Side-chain replacements in a nanobody against a methyl-accepting chemotaxis protein

The nanobody covered a surface of helices, strands and loops on a gammaproteobacterial methyl-accepting chemotaxis protein, where nonpolar side chains lay among acidic and basic ones. All structures were computed, and every effect on binding was inferred from those models rather than measured.

Target sequence: MTLEDLFDRNYRAQPGTNPIRYNTRFDRYADEVLPAIQEPLLARSEALVYAIATTPDGYVPTHNRAFSQPPVGDPEIDKVKSRSKRLFNDRTGARCGSHERKVLLQTYSRDTGELMHDLSVPIMVGGRHWGGLRLGYRPEP

Starting nanobody: QVQLVESGGGLVQAGGSLRLSCAASGSIPRPKLSGWYRQAPGKQRELVAAIEILGTIVYADSVKGRFTLSRDNAKNTVYLQMNSLKPEDTAVYYCNVISVREYWGQGTQVTVSS

Backbone model:
């Protein structure tokens, strides 16, 4: 896999999926490497709901294990259980991947309706901004 | 080493009810996703119902309105209330919990006679 593949931003829709899933040239590499980074981060705190990498457009190639189940063809089930390879391109999702601050903290409503805090940091690859790492948690006392 | 233990399965007449329980033998860090799958003879295992960490519950179309999933977070236990049972609900029911690791129960047989 080349550096050019890693920066593929041509998201090709997977026919028949709902919510719509996409593919990029870096999907297989992401599936191989991201869990070893993301899952230990998720395990650090019981308050964390997710720990995921995203492109500047809000594309999540590899979600956390619990939410990376194969789609079954039921949109209500897939919306909850099959969250890999989706574009989360609302204002919050786009900011998570595109900002270049050390840290960005946002509060937002998920596509499933829950209020969330999101802390994100940039991911740099070879000196180039690739996207962001999102850490999601509940706004609880 | 944590094990999931299902209970509440058995034989019931069509139209009847059963309540399945799934309890962990030890502590599981806050589950991200918990639920039930079922597998009938000669068929693929299918999702019945699941609840995620923030409380959203999803059901398979075939059980909506008849089955109710609930969770007791203090006991780390999930329940499946199965009402208006049909012969088509006959299967082995498996508890599934995903946290950092994935856990499966051994399964409990549910048999619905016509």
């Amino acid at each position: 896999m080349t550096l050019e593949d890693l920066f593929d931003r041509n998201y090709r829709a997977q026919p028949g999926t709902n919510p719509i899933r996409y593919n990029t040239r870096f999907d297989r590499y992401a599936d191989e490497v991201l869990p070893a980074i993301q899952e230990p981060l998720l395990a650090r705190s019981e308050a964390l709901v997710y720990a995921i990498a995203t492109t500047p457009d809000g594309y999540v190639p590899t979600h956390n294990r619990a939410f990376s189940q194969p789609p079954v063809g039921d949109p209500e089930i897939d919306k909850v259980k099959s969250r890999s390879k989706r574009l989360f391109n609302d204002r919050t999702g786009a900011r998570c991947g595109s900002h270049e601050r050390k840290v960005l903290l946002q509060t937002y409503s998920r596509d499933t309706g829950e209020l969330m805090h999101d802390l994100s940091v940039p991911i740099m690859v070879g000196g180039r901004h690739w996207g962001g790492l999102r850490l999601g948690y509940r706004p609880e006392p | 080493q944590v094990q999931l233990v299902e209970s509440g399965g058995g034989l019931v007449q069509a139209g009847g009810s059963l309540r399945l329980s799934c309890a962990a033998s030890g502590s599981i860090p806050r589950p991200k996703l918990s639920g039930w799958y079922r597998q009938a003879p000669g068929k693929q295992r299918e999702l019945v119902a699941a609840i995620e960490i923030l409380g959203t519950i999803v059901y398979a179309d075939s059980v909506k309105g008849r089955f109710t999933l609930s969770r007791d977070n203090a006991k780390n236990t999930v329940y499946l209330q199965m009402n208006s049972l049909k012969p088509e609900d006959t299967a082995v029911y498996y508890c599934n919990v995903i946290s950092v690791r994935e856990y499966w129960g051994q399964g409990t047989q549910v048999t619905v006679s016509s």

Numbering ran sequentially along each chain, not by an antibody scheme. Each candidate carried replacements in the nanobody and was compared with the reference, the best design up to that point.

E52I+I98F gave a large predicted loss. In CDR2, E52 had rested on target V80, near the like-charged E114, while I98 in CDR3 had lain against target A66. The replacements removed a charge and added an aromatic ring, but without a reliable pose neither could be blamed.

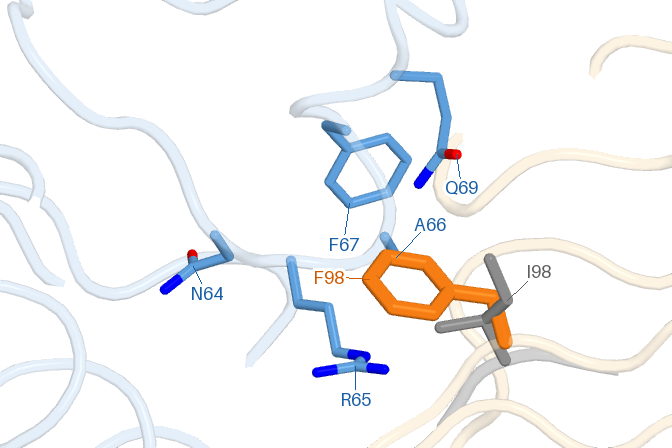
I98F overlaid on the earlier pose near target R65, A66 and F67, with the old side chain gray, the new one orange and target residues blue. Dashes in these pictures mark polar contacts in a single prediction; a bond that most other predictions lack is treated as absent in the text.

E52D+I98P also produced a large predicted loss. Aspartate shortened the acid beside target V80, and proline constrained the backbone beside A66. The complex was again too uncertain to supply an explanation.

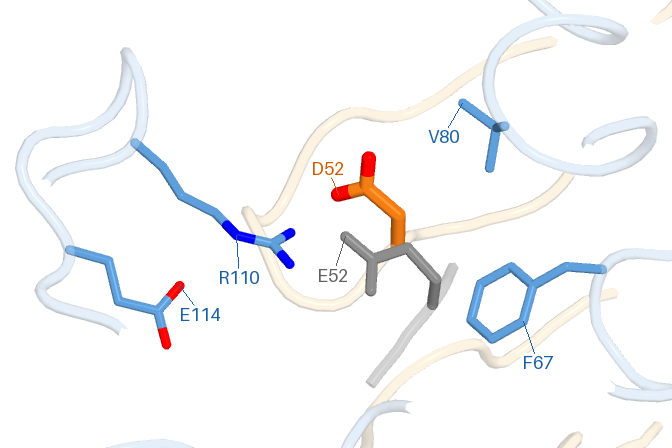
E52D with target V80, R110 and E114.

For K32R+Y59R, the outcome was a predicted loss. K32 in CDR1 had lain against target L42, A66 and F67 and hydrogen-bonded to the L48 backbone. Arginine kept all this and added a bond to the L42 backbone, while position 59 remained peripheral. These contacts did not account for the decline.

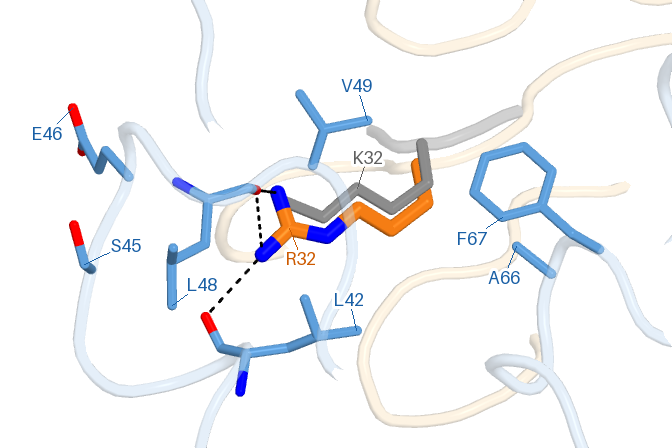
K32R among target L42, L48, A66 and F67.

Y59G+V100I brought a predicted loss. Y59 had only grazed target D74 and I77, and isoleucine at 100 met target A43 as valine had. Glycine may have loosened the nanobody's backbone, but the contacts offered no clear cause.

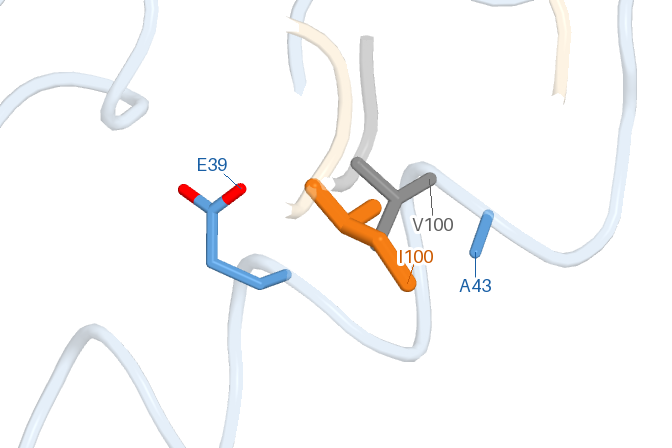
V100I beside target E39 and A43.

P29I+T56I yielded a predicted gain and became the reference. Position 29 stayed marginal, brushing target A43 instead of E46. T56 had skimmed target V80, T112 and E114, whereas isoleucine settled against E114. Its larger nonpolar surface plausibly helped, although the two replacements were not separated.

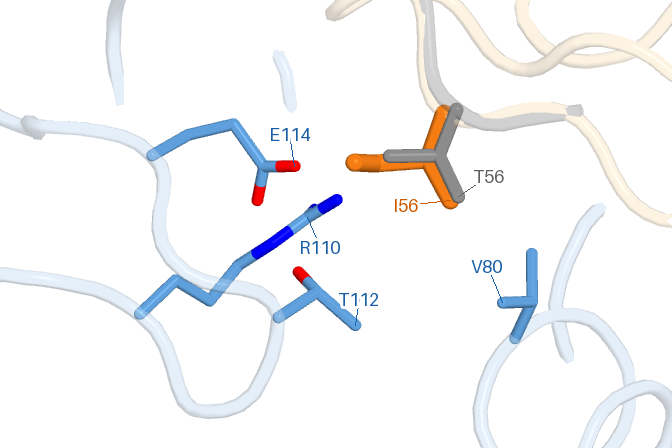
T56I with target V80, T112 and E114.

A large predicted loss followed L33G+I53R. Glycine gave up the contacts of L33 with target A66 and K81. Arginine at 53 left target V49 for a salt bridge and backbone hydrogen bond with E46, but approached the positive R138. Nanobody K32 also lost A66 and F67, so the new polar bonds apparently could not offset the lost packing.

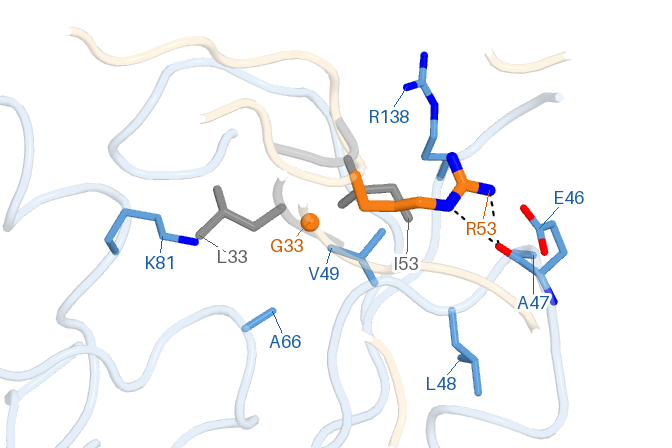
I53R and L33G with target E46, V49, A66, K81 and R138.

L54A+I56V left predicted binding essentially unchanged, and the reference was retained. L54 had touched target V49, E114, M116 and R138; alanine kept only R138, to which its backbone formed a hydrogen bond. Valine at 56 still reached E114. The broad contact of leucine thus seemed dispensable in this pairing.

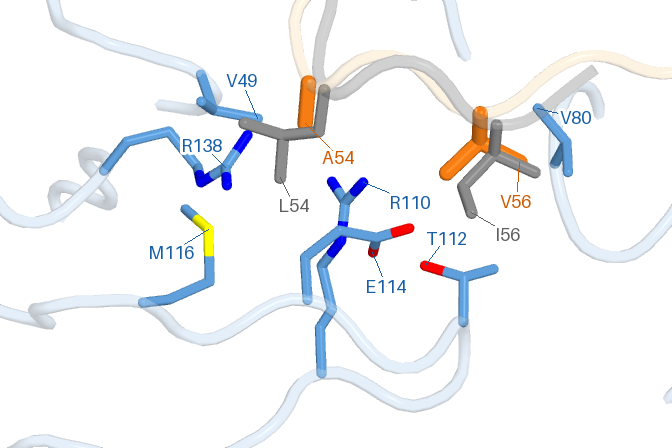
L54A and I56V near target V49, E114, M116 and R138.

L33M+I53L gave a predicted gain and was carried forward. Methionine retained target A66 and K81 and also reached F67, while leucine at 53 stayed on V49. A longer, flexible nonpolar chain may have suited the surface around F67, though neither replacement was tested alone. The gain came despite a lost hydrogen bond between nanobody Y37 and target K81.

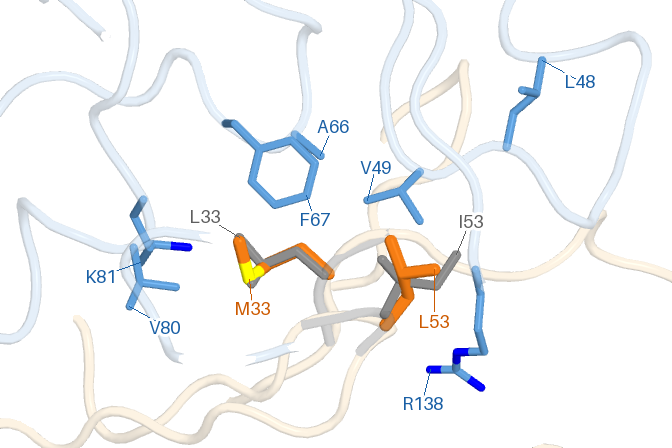
L33M and I53L with target V49, A66, F67 and K81.

With R30K+L54N came a large predicted loss. R30 had rested on target E46, and L54 on V49, E114 and R138. Lysine conserved the charge and asparagine made position 54 polar, but no dependable pose showed which mattered.

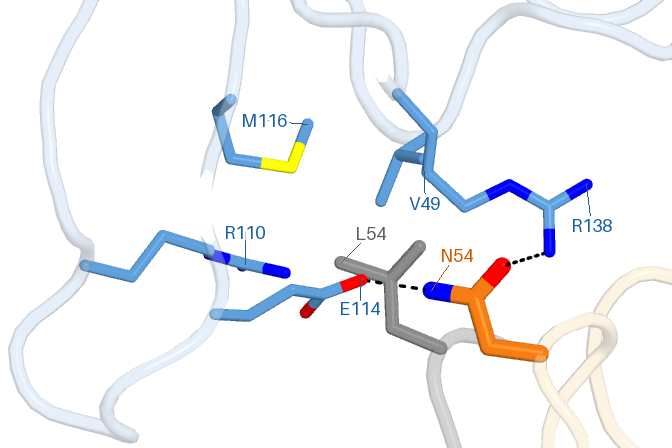
L54N near target V49, E114 and R138.

A50Y+L54Y likewise resulted in a large predicted loss. A50 had scarcely reached target K81, and L54 had lain between V49, E114 and R138. Two bulky rings might have crowded the interface, although the placement was too uncertain to confirm this.

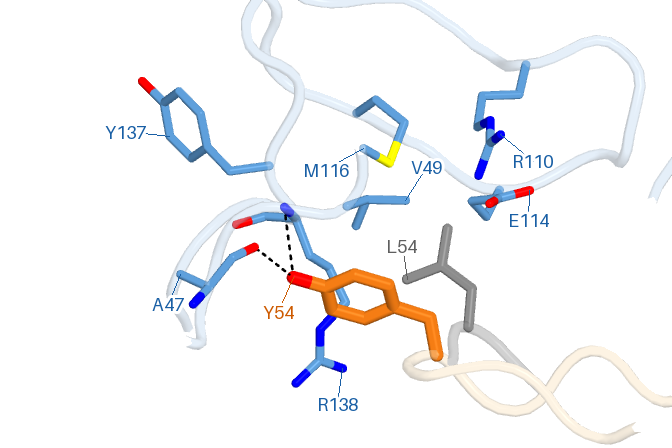
L54Y with target V49, E114, M116 and R138.

L53D+V58P led to a predicted loss. Aspartate traded packing on target V49 for a salt bridge with R138, and nanobody K32 lost A66. Proline still met target I77 and V80, though it may have strained the backbone. As with arginine, a charge at 53 seemed a poor substitute for nonpolar contact.

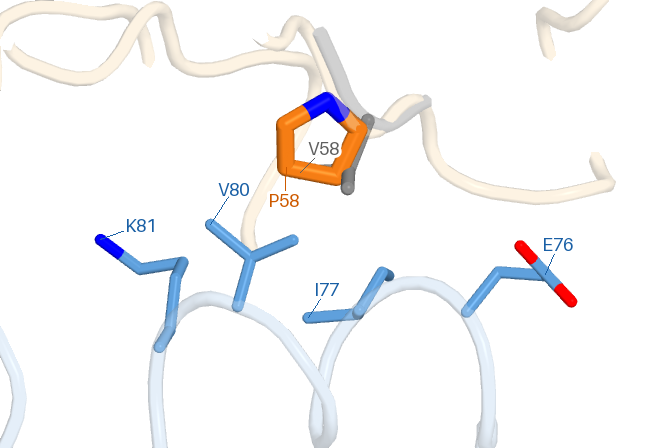
V58P against target I77, V80 and K81.

The conservative pair L54V+V58I produced a predicted loss. Valine kept the target partners of L54, and isoleucine at 58 added K81 to I77 and V80. However, nanobody M33 and L47 both lost K81, and M33 lost A66, suggesting that small changes in shape had disturbed neighbouring packing.

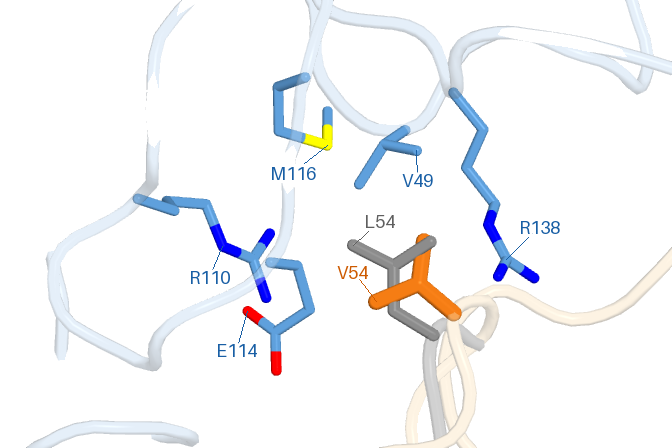
L54V among target V49, E114 and R138.

L53Y+L54I also registered a predicted loss. Tyrosine stayed on target V49 and added a hydrogen bond to the E46 backbone, while isoleucine preserved the partners of L54. Ring bulk or altered branching may have fitted poorly, but no lost contact explained the result.

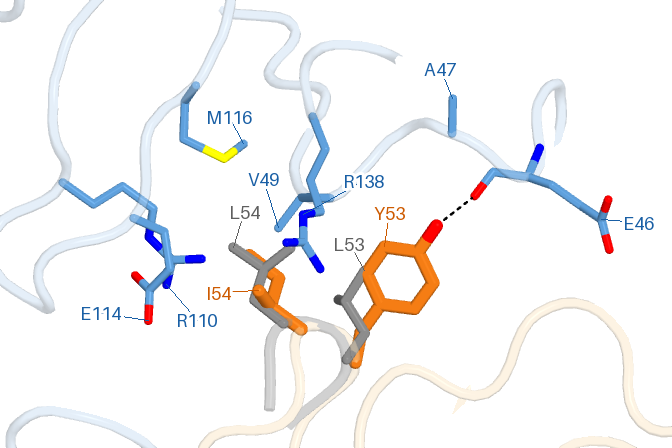
L54I and L53Y with target E46, V49, E114 and R138.

E52D+L53V gave a predicted gain and became the reference. In the preceding reference, E52 had formed a salt bridge with target R110 while lying near the acidic E114. The shorter aspartate had neither interaction but kept V80. Valine held V49, and nanobody L54 gained contact with R110. Reduced repulsion and a more compact fit were plausible causes. The earlier loss with E52D may therefore have reflected I98P, although the backgrounds differed.

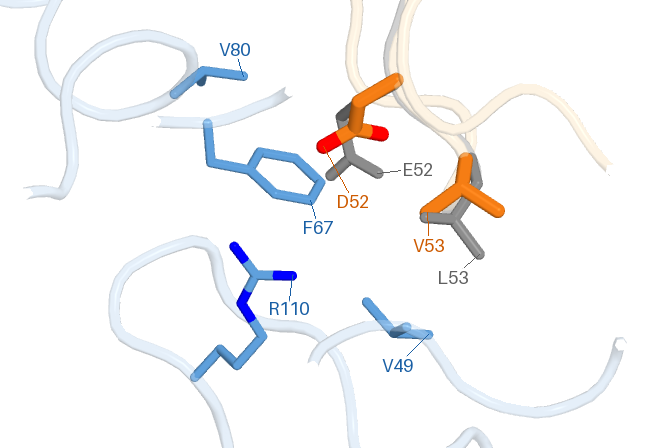
E52D and L53V with target V49, V80 and R110.

R30L+D52P caused a large predicted loss, and the nanobody adopted a different pose. Position 30 left target E46 for M1, L3, L6 and Y29, while proline at 52 made no stable contact. Either replacement could have destabilised the original arrangement.

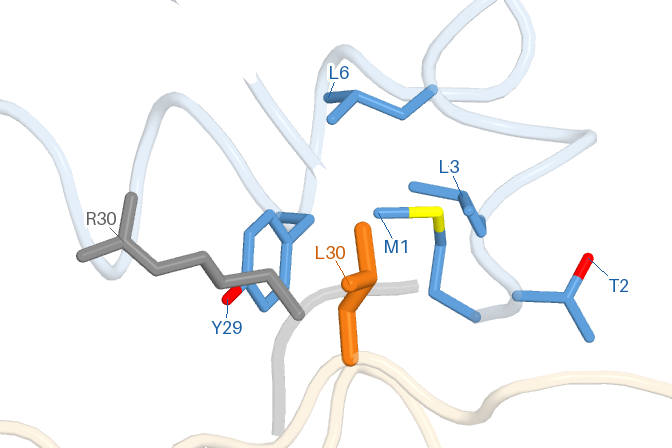
R30L near target M1, L3, L6 and Y29, with the old binder overlaid on the new pose.

The best design overall combined P29I, L33M, E52D, I53V and T56I. It showed a large predicted gain over the start, with a confidently modelled interface.

Its sequence was: QVQLVESGGGLVQAGGSLRLSCAASGSIIRPKMSGWYRQAPGKQRELVAAIDVLGIIVYADSVKGRFTLSRDNAKNTVYLQMNSLKPEDTAVYYCNVISVREYWGQGTQVTVSS

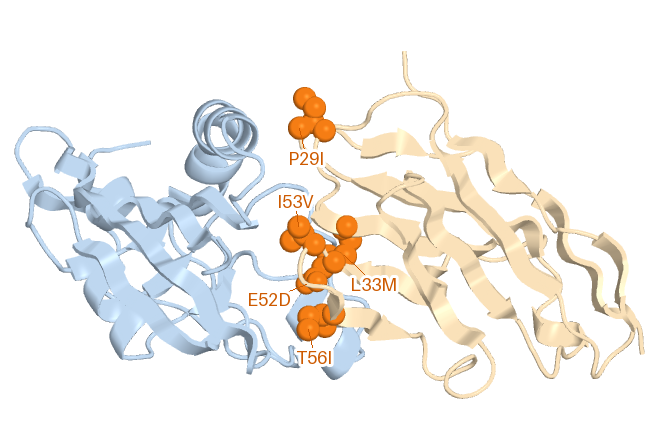
The whole final complex, with the target pale blue, the binder pale orange and side chains differing from the start as orange spheres.

Although paired replacements left individual contributions uncertain, the predictions favored nonpolar coverage of this target: methionine at nanobody position 33 against A66, F67 and K81, a compact aliphatic residue at 53 on V49, isoleucine or valine at 56 on E114, and valine at 58 on I77 and V80. Leucine at 54 spanned target V49, R110, E114, M116 and R138, though alanine was tolerated in one pairing. The preferred design also placed a short acid at 52 on target V80, and retained R30 on E46, K32 at the L48 backbone, and I98 and V100 on A66 and A43. The predictions disfavored candidates with glycine at 33, charge at 53, aromatic rings at 50, 53, 54 or 98, or proline at 52, 58 or 98, and added salt bridges or hydrogen bonds did not by themselves ensure a predicted gain.